Researcher: The target is a DUF4286 domain-containing protein from Parapedobacter: MYLYNATLIAESDIGETVRTYLTERLVYEAEGGGTDLFFLEMLDSPHDGVTYCIQLRAENRDAITLFQETHLAAIRTQLETAYAGKILFFDSIMKYLNS

The starting nanobody, numbered sequentially along its chain, is: QVQLVESGGGLVQAGGSLRLSCAASGSFRSILQMGWYRQAPGKQREVVATSSDRGVTAYADSVKGRFTISRDNDKNTVDLQMNNLKPEDTADYYCRAFALISPQYPESYWGQGTQVTVSS

In silico complex, binder last:
Amino acid sequence: MYLYNATLIAESDIGETVRTYLTERLVYEAEGGGTDLFFLEMLDSPHDGVTYCIQLRAENRDAITLFQETHLAAIRTQLETAYAGKILFFDSIMKYLNS
Amino acid sequence: QVQLVESGGGLVQAGGSLRLSCAASGSFRSILQMGWYRQAPGKQREVVATSSDRGVTAYADSVKGRFTISRDNDKNTVDLQMNNLKPEDTADYYCRAFALISPQYPESYWGQGTQVTVSS
């Protein structure tokens, strides 16, 4: 069992627009696939702007790779092109050790 | 820590070309975004061009079609090819990098700047 976490930091002036886009975009993915996709805001972030997380719980790494190459790639292209210099993105894959 | 070393600025006639280069070095996990910013006298610093670690580029409207950003992830360099330069491109040009030092905390780094002067 793996947890994929994608972190997106948006400058404050676009924070609400990014939230609206991600909320709508990820509703479609939930309708198409399942209950293991989560959209979160990081509280008490040490960085300026708004920090969002997109999390996927997956049985195997191939499911994470598919999500990265399809949905996440499209999301990144849209946001990074529309808001050049105002979006930072980074991610990690973690393995569950308890469960 | 990350150090950014810039080069390529100078004096050029309107219509001319310059190539700016920036190299990142130091201790980091990855560099998320590199870009070029500029500041003209009495104005705020503005973005000129950015390149993500996936090669997604974006440009300010005022430079589209004239400037080209390119990034080499293996060398951690970012270059700005500036063609058809205009007097209004005169500014201090700054390299910026957002680097992931720890898994959860990106930091922003700036170069010292390089002056570009475009004479009419």

Modeller: Every structure and outcome here is predicted, and none is measured.

Researcher: Take L32W/T50L. The binder's L32, in CDR1, rests on target F90, while its T50, in CDR2, grazes target A84 and G85. Is binding tighter or looser?

Modeller: Much looser, by prediction. No reliable bound arrangement emerges. Both side chains grow, so crowding is plausible, but either could be responsible.

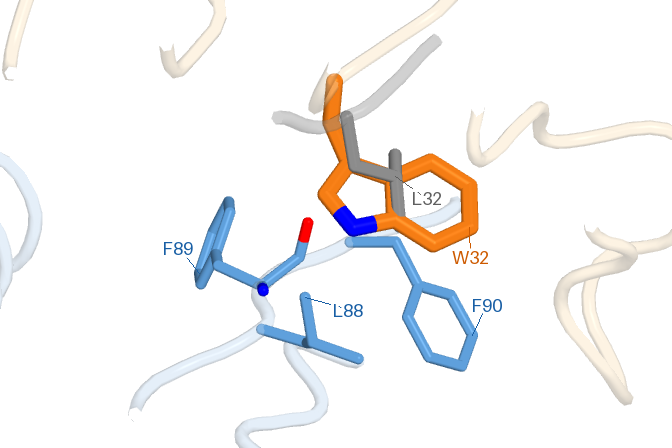
L32W beside target L88, F89 and F90, with the old side chain gray, the new one orange and target residues blue. Here and below, any dashes link polar atoms that lie close in one sampled model; the text follows the consensus of the predictions, so the two can differ.

Researcher: What does S52K do? This CDR2 serine just reaches target R76 and E80.

Modeller: Predicted binding becomes far weaker, with no trustworthy pose. Lysine could in principle pair with E80, but it may be too long and too near the positive R76.

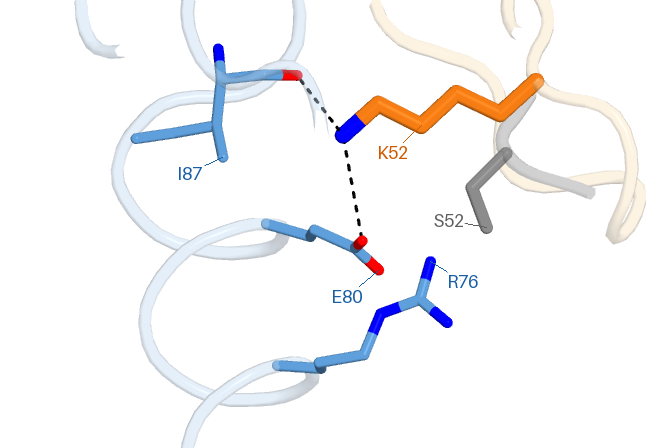
S52K with target R76, E80 and I87.

Researcher: A58 in CDR2 lies against target A84. Should I worry about A58L?

Modeller: No, it seems to leave predicted binding alone. Leucine still meets A84 and binder Y105 picks up target H47, without evident benefit. We keep alanine.

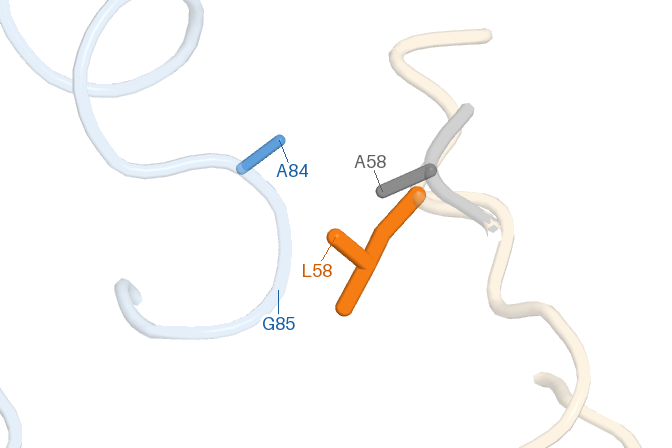
A58L near target A84 and G85, with the old binder overlaid on the new pose.

Researcher: Is L32W alone, replacing the leucine on target F90, a stronger binder?

Modeller: No, it is predicted to be much weaker, again without a dependable pose. Tryptophan is enough to do the damage, probably through its bulk. The effect of T50L remains unknown.

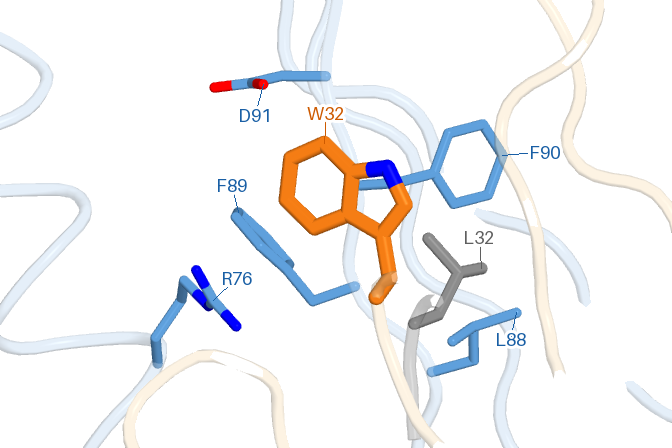
L32W among target R76, L88, F89, F90 and D91.

Researcher: V56 in CDR2 only brushes target E80. Does V56I tighten or loosen binding?

Modeller: It tightens it greatly in the prediction. Isoleucine nestles against R76, T77 and E80 on the target's helix, and binder Y105 gains target H47. The extra carbon probably fills a gap beside those side chains. This becomes the working design.

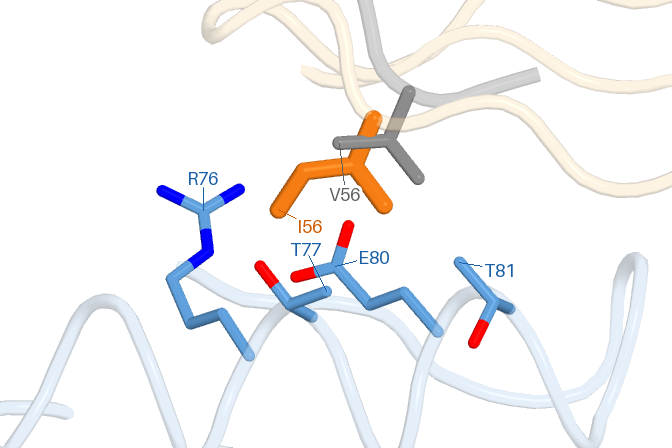
V56I with target R76, T77, E80 and T81.

Researcher: Binder A58 now touches target T81 and A84. What follows from A58H?

Modeller: Computed binding weakens. Histidine retains only A84. Binder R54 gains a salt bridge to target E80, but binder Q33 loses its hydrogen bond to the target's I87 backbone, and I56 leaves R76. The polar ring may unsettle the neighbouring fit.

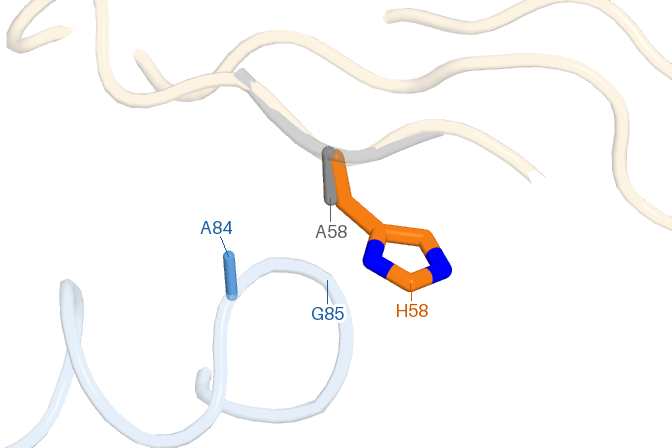
A58H near target A84 and G85, with the old binder overlaid.

Researcher: Could I56L/P103F wreck binding? I56 covers target R76, T77 and E80, and P103 in CDR3 skims target F90.

Modeller: Binding is predicted to worsen. Leucine holds only E80, phenylalanine hardly reaches target F90 and S92, and Q33's hydrogen bond to I87 goes. Leucine's different branching may suit the helix less well, though the swaps aren't separated.

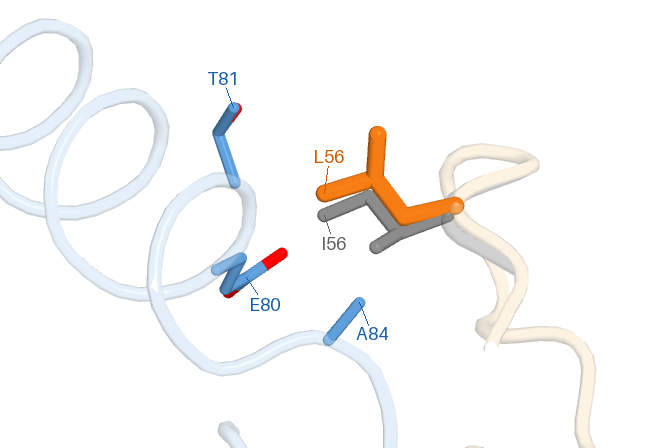
I56L near target E80, T81 and A84, with the old binder overlaid.

Researcher: Y59 in CDR2 makes glancing contact with target A84. Does Y59T bind more strongly?

Modeller: No, the modelled binding is weaker. Threonine has no lasting target contact, binder V47 slips off A84, and binder L32 and P106 leave target L88. The tyrosine may help position other residues.

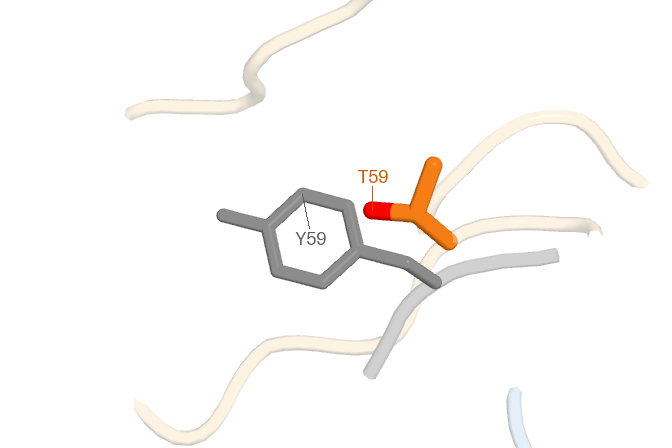
Y59T, with no target residue close enough to draw.

Researcher: Binder L32 currently sits on target L88 and F90. Is L32D tighter or looser?

Modeller: Far looser, as computed. The pose moves, and aspartate touches target F89 and hydrogen-bonds to its backbone. Q33's bond to I87 disappears, and binder D53 comes near the similarly negative target E80. A charge probably suits this hydrophobic patch poorly.

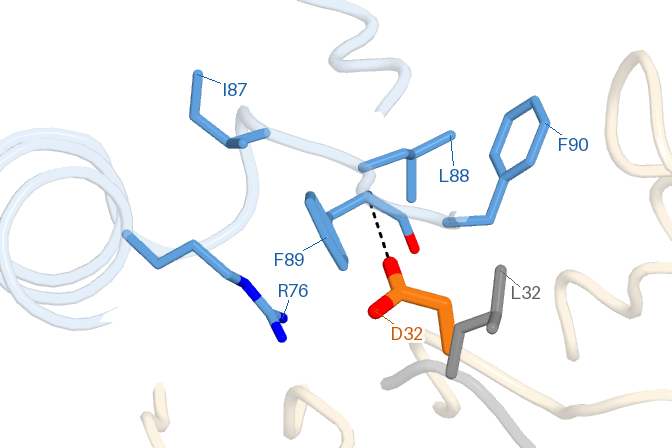
L32D with target R76, I87, L88, F89 and F90.

Researcher: What is the consequence of P106V? This CDR3 proline contacts target H47, L88 and F90.

Modeller: Predicted binding becomes stronger. Valine stays on F90 and forms a backbone hydrogen bond to H47, while binder Q33 takes over from L32 against L88. Unlike proline, valine has a backbone NH to donate, which may explain the gain. The working design now includes P106V.

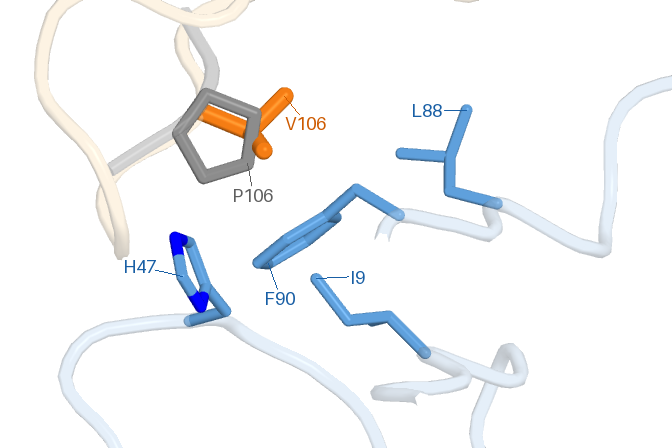
P106V with target I9, H47, L88 and F90.

Researcher: Is S102N/V106P a concern? In CDR3, S102 has no regular target partner, and V106 engages target H47 and F90.

Modeller: Yes, binding is expected to drop. N102 finds no partner either. Proline regains its old contacts but lacks the backbone bond to H47, and binder S52 loses a hydrogen bond to target E80. That fits the earlier preference for valine, although S102N may contribute.

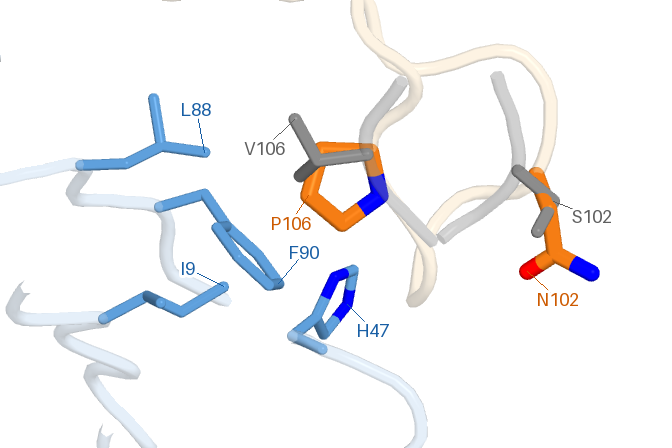
S102N/V106P with target I9, H47, L88 and F90.

Researcher: Does S52R, replacing the serine bonded to target E80, make a stronger binder?

Modeller: No, a far weaker one by prediction, with no credible pose. Lysine fares similarly, suggesting this spot cannot accommodate a long positive side chain.

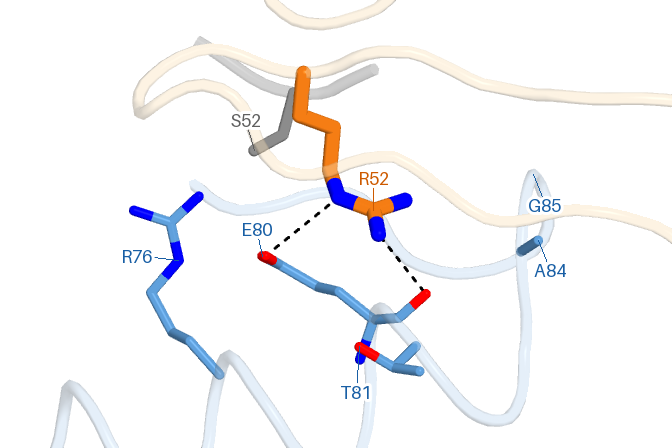
S52R among target R76, E80, T81, A84 and G85.

Researcher: In CDR3, L100 leans on target F90, and Y105 on target P46 and H47. Does L100I/Y105L hold more or less tightly?

Modeller: Much less tightly in the model. Isoleucine keeps F90, but L105 scarcely reaches P46, H47 and F90, and the hydrogen bonds from Q33 and S52 vanish. Losing the broad ring against the target's loop is a likely cause, though neither swap is isolated.

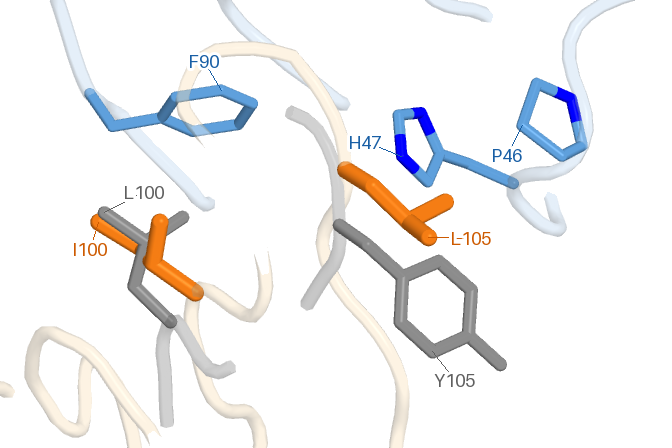
L100I/Y105L with target P46, H47 and F90.

Researcher: What does L100F do to binding, at that same contact with target F90?

Modeller: Predicted binding is essentially unchanged. The ring stays against F90, and binder P103 and Q104 gain hydrogen bonds to target T7, while S52 loses its bond to E80. These may cancel out. Leucine stays.

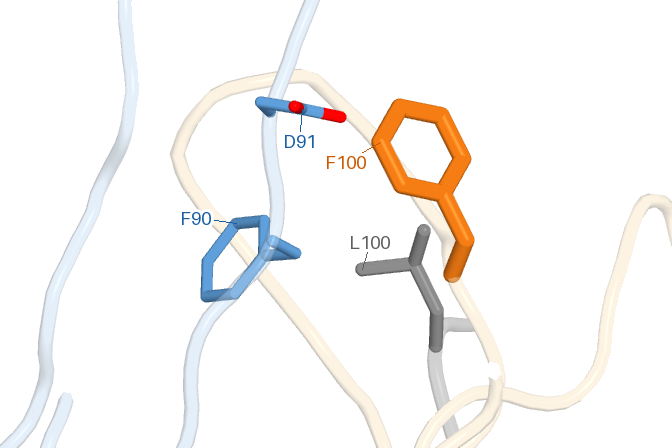
L100F with target F90 and D91.

Researcher: Should I fear I56H, given the isoleucine's hold on target R76, T77 and E80?

Modeller: Yes, computed binding declines. Like leucine, histidine keeps only E80. The Q33 and S52 hydrogen bonds go, despite a new salt bridge from R54 to E80. Isoleucine's shape seems to match this helix better.

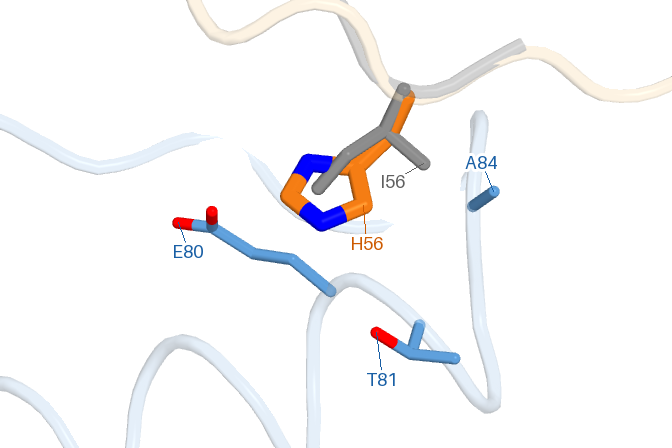
I56H near target E80, T81 and A84, with the old binder overlaid.

Researcher: Is R96K/F98S stronger? In CDR3, R96 has no persistent target contact and F98 presses on target L88.

Modeller: Yes, it is predicted to be stronger. Lysine also stays clear of the target, and serine still touches L88, so the contacts don't explain the gain. Both swaps enter the working design.

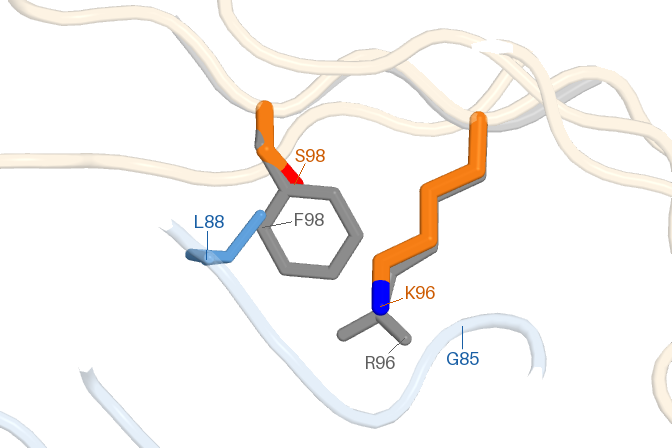
R96K/F98S with target G85 and L88.

Researcher: With K96 retained, is S98F tighter or looser? The serine lies against target L88.

Modeller: Looser, the prediction says. Phenylalanine also meets L88, but this comparison isolates serine as the favored residue, perhaps because the ring crowds the site. Whether K96 helps remains open.

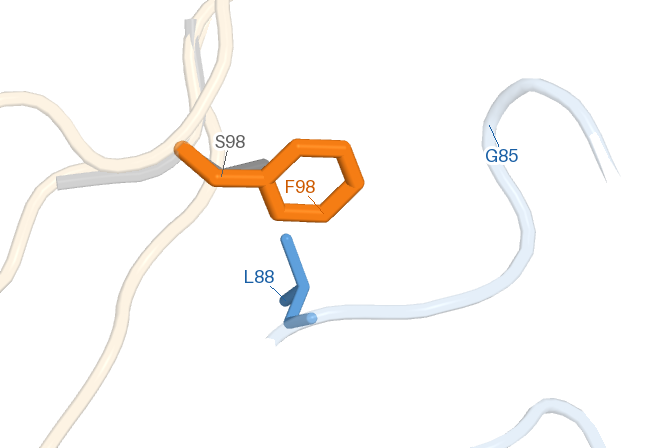
S98F with target G85 and L88.

Researcher: What happens with S98F/L100R, where S98 touches target L88 and L100 touches target F90?

Modeller: Modelled binding becomes weaker. F98 keeps L88, while arginine lies along F90 and hydrogen-bonds to target S92 and the D91 backbone. Those bonds don't rescue the design. Since S98F is unfavorable alone, arginine's own effect is unclear.

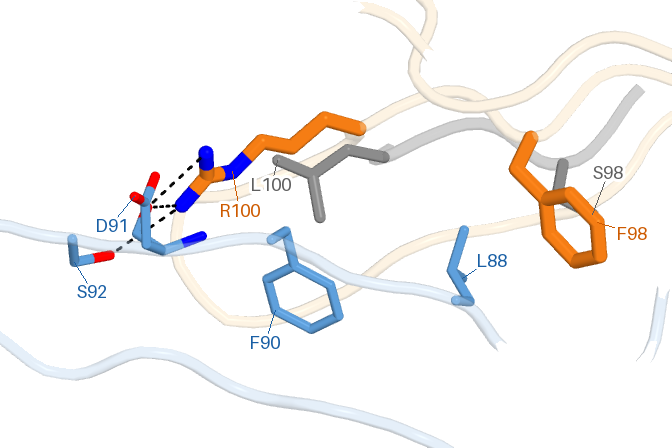
S98F/L100R with target L88, F90, D91 and S92.

Researcher: D53 in CDR2 forms a salt bridge with target R76. Is D53Q risky?

Modeller: Yes, binding is predicted to suffer. Neutral glutamine makes no stable target contact, so losing the charge pair is the likely reason. Aspartate stays.

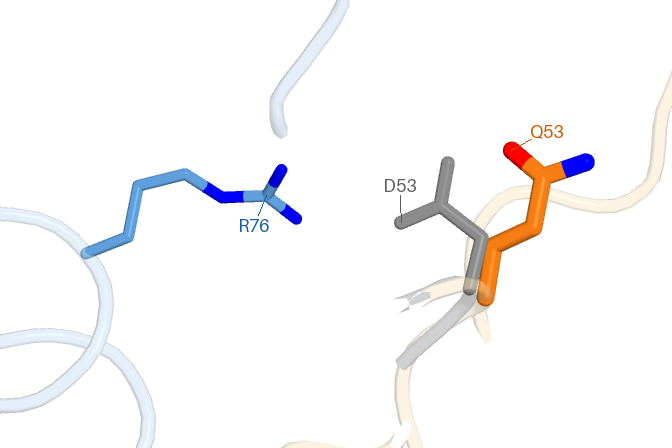
D53Q with target R76.

Researcher: Which design comes out best overall?

Modeller: The one carrying V56I/R96K/F98S/P106V, predicted to bind far better than the start, with a confidently modelled interface: QVQLVESGGGLVQAGGSLRLSCAASGSFRSILQMGWYRQAPGKQREVVATSSDRGITAYADSVKGRFTISRDNDKNTVDLQMNNLKPEDTADYYCKASALISPQYVESYWGQGTQVTVSS

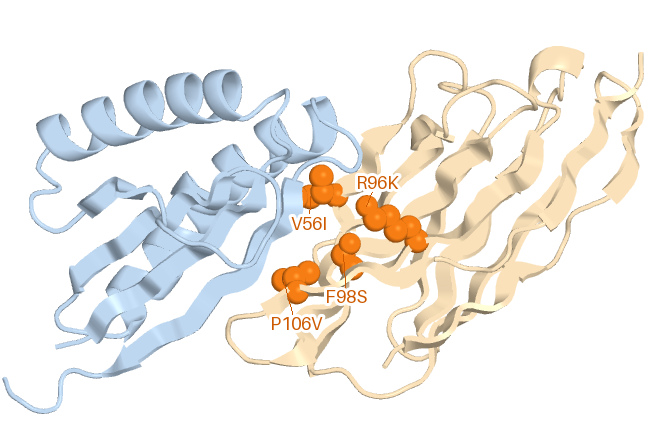
The final complex, with the target pale blue, the binder pale orange and side chains differing from the start as orange spheres.

Researcher: So what does this target want from a binder?

Modeller: Along the target's helix, the predictions favor isoleucine at binder position 56 against R76, T77 and E80, a negative D53 opposite R76, and a small S52 bonding to E80. Alanine suffices at 58, and Y59 is worth keeping despite its slight contact.

On the target's strand, they favor leucine at 32 and leucine or phenylalanine at 100 against F90, a small serine at 98 beside L88, and Q33 bonding to the I87 backbone. At the target's loop, they favor valine at 106 with its backbone bond to H47, and probably tyrosine at 105 against P46 and H47.

They argue against tryptophan or aspartate at 32, long positive residues at 52, histidine at 56 or 58, and phenylalanine at 98. Added contacts often bring no predicted benefit when existing ones are lost.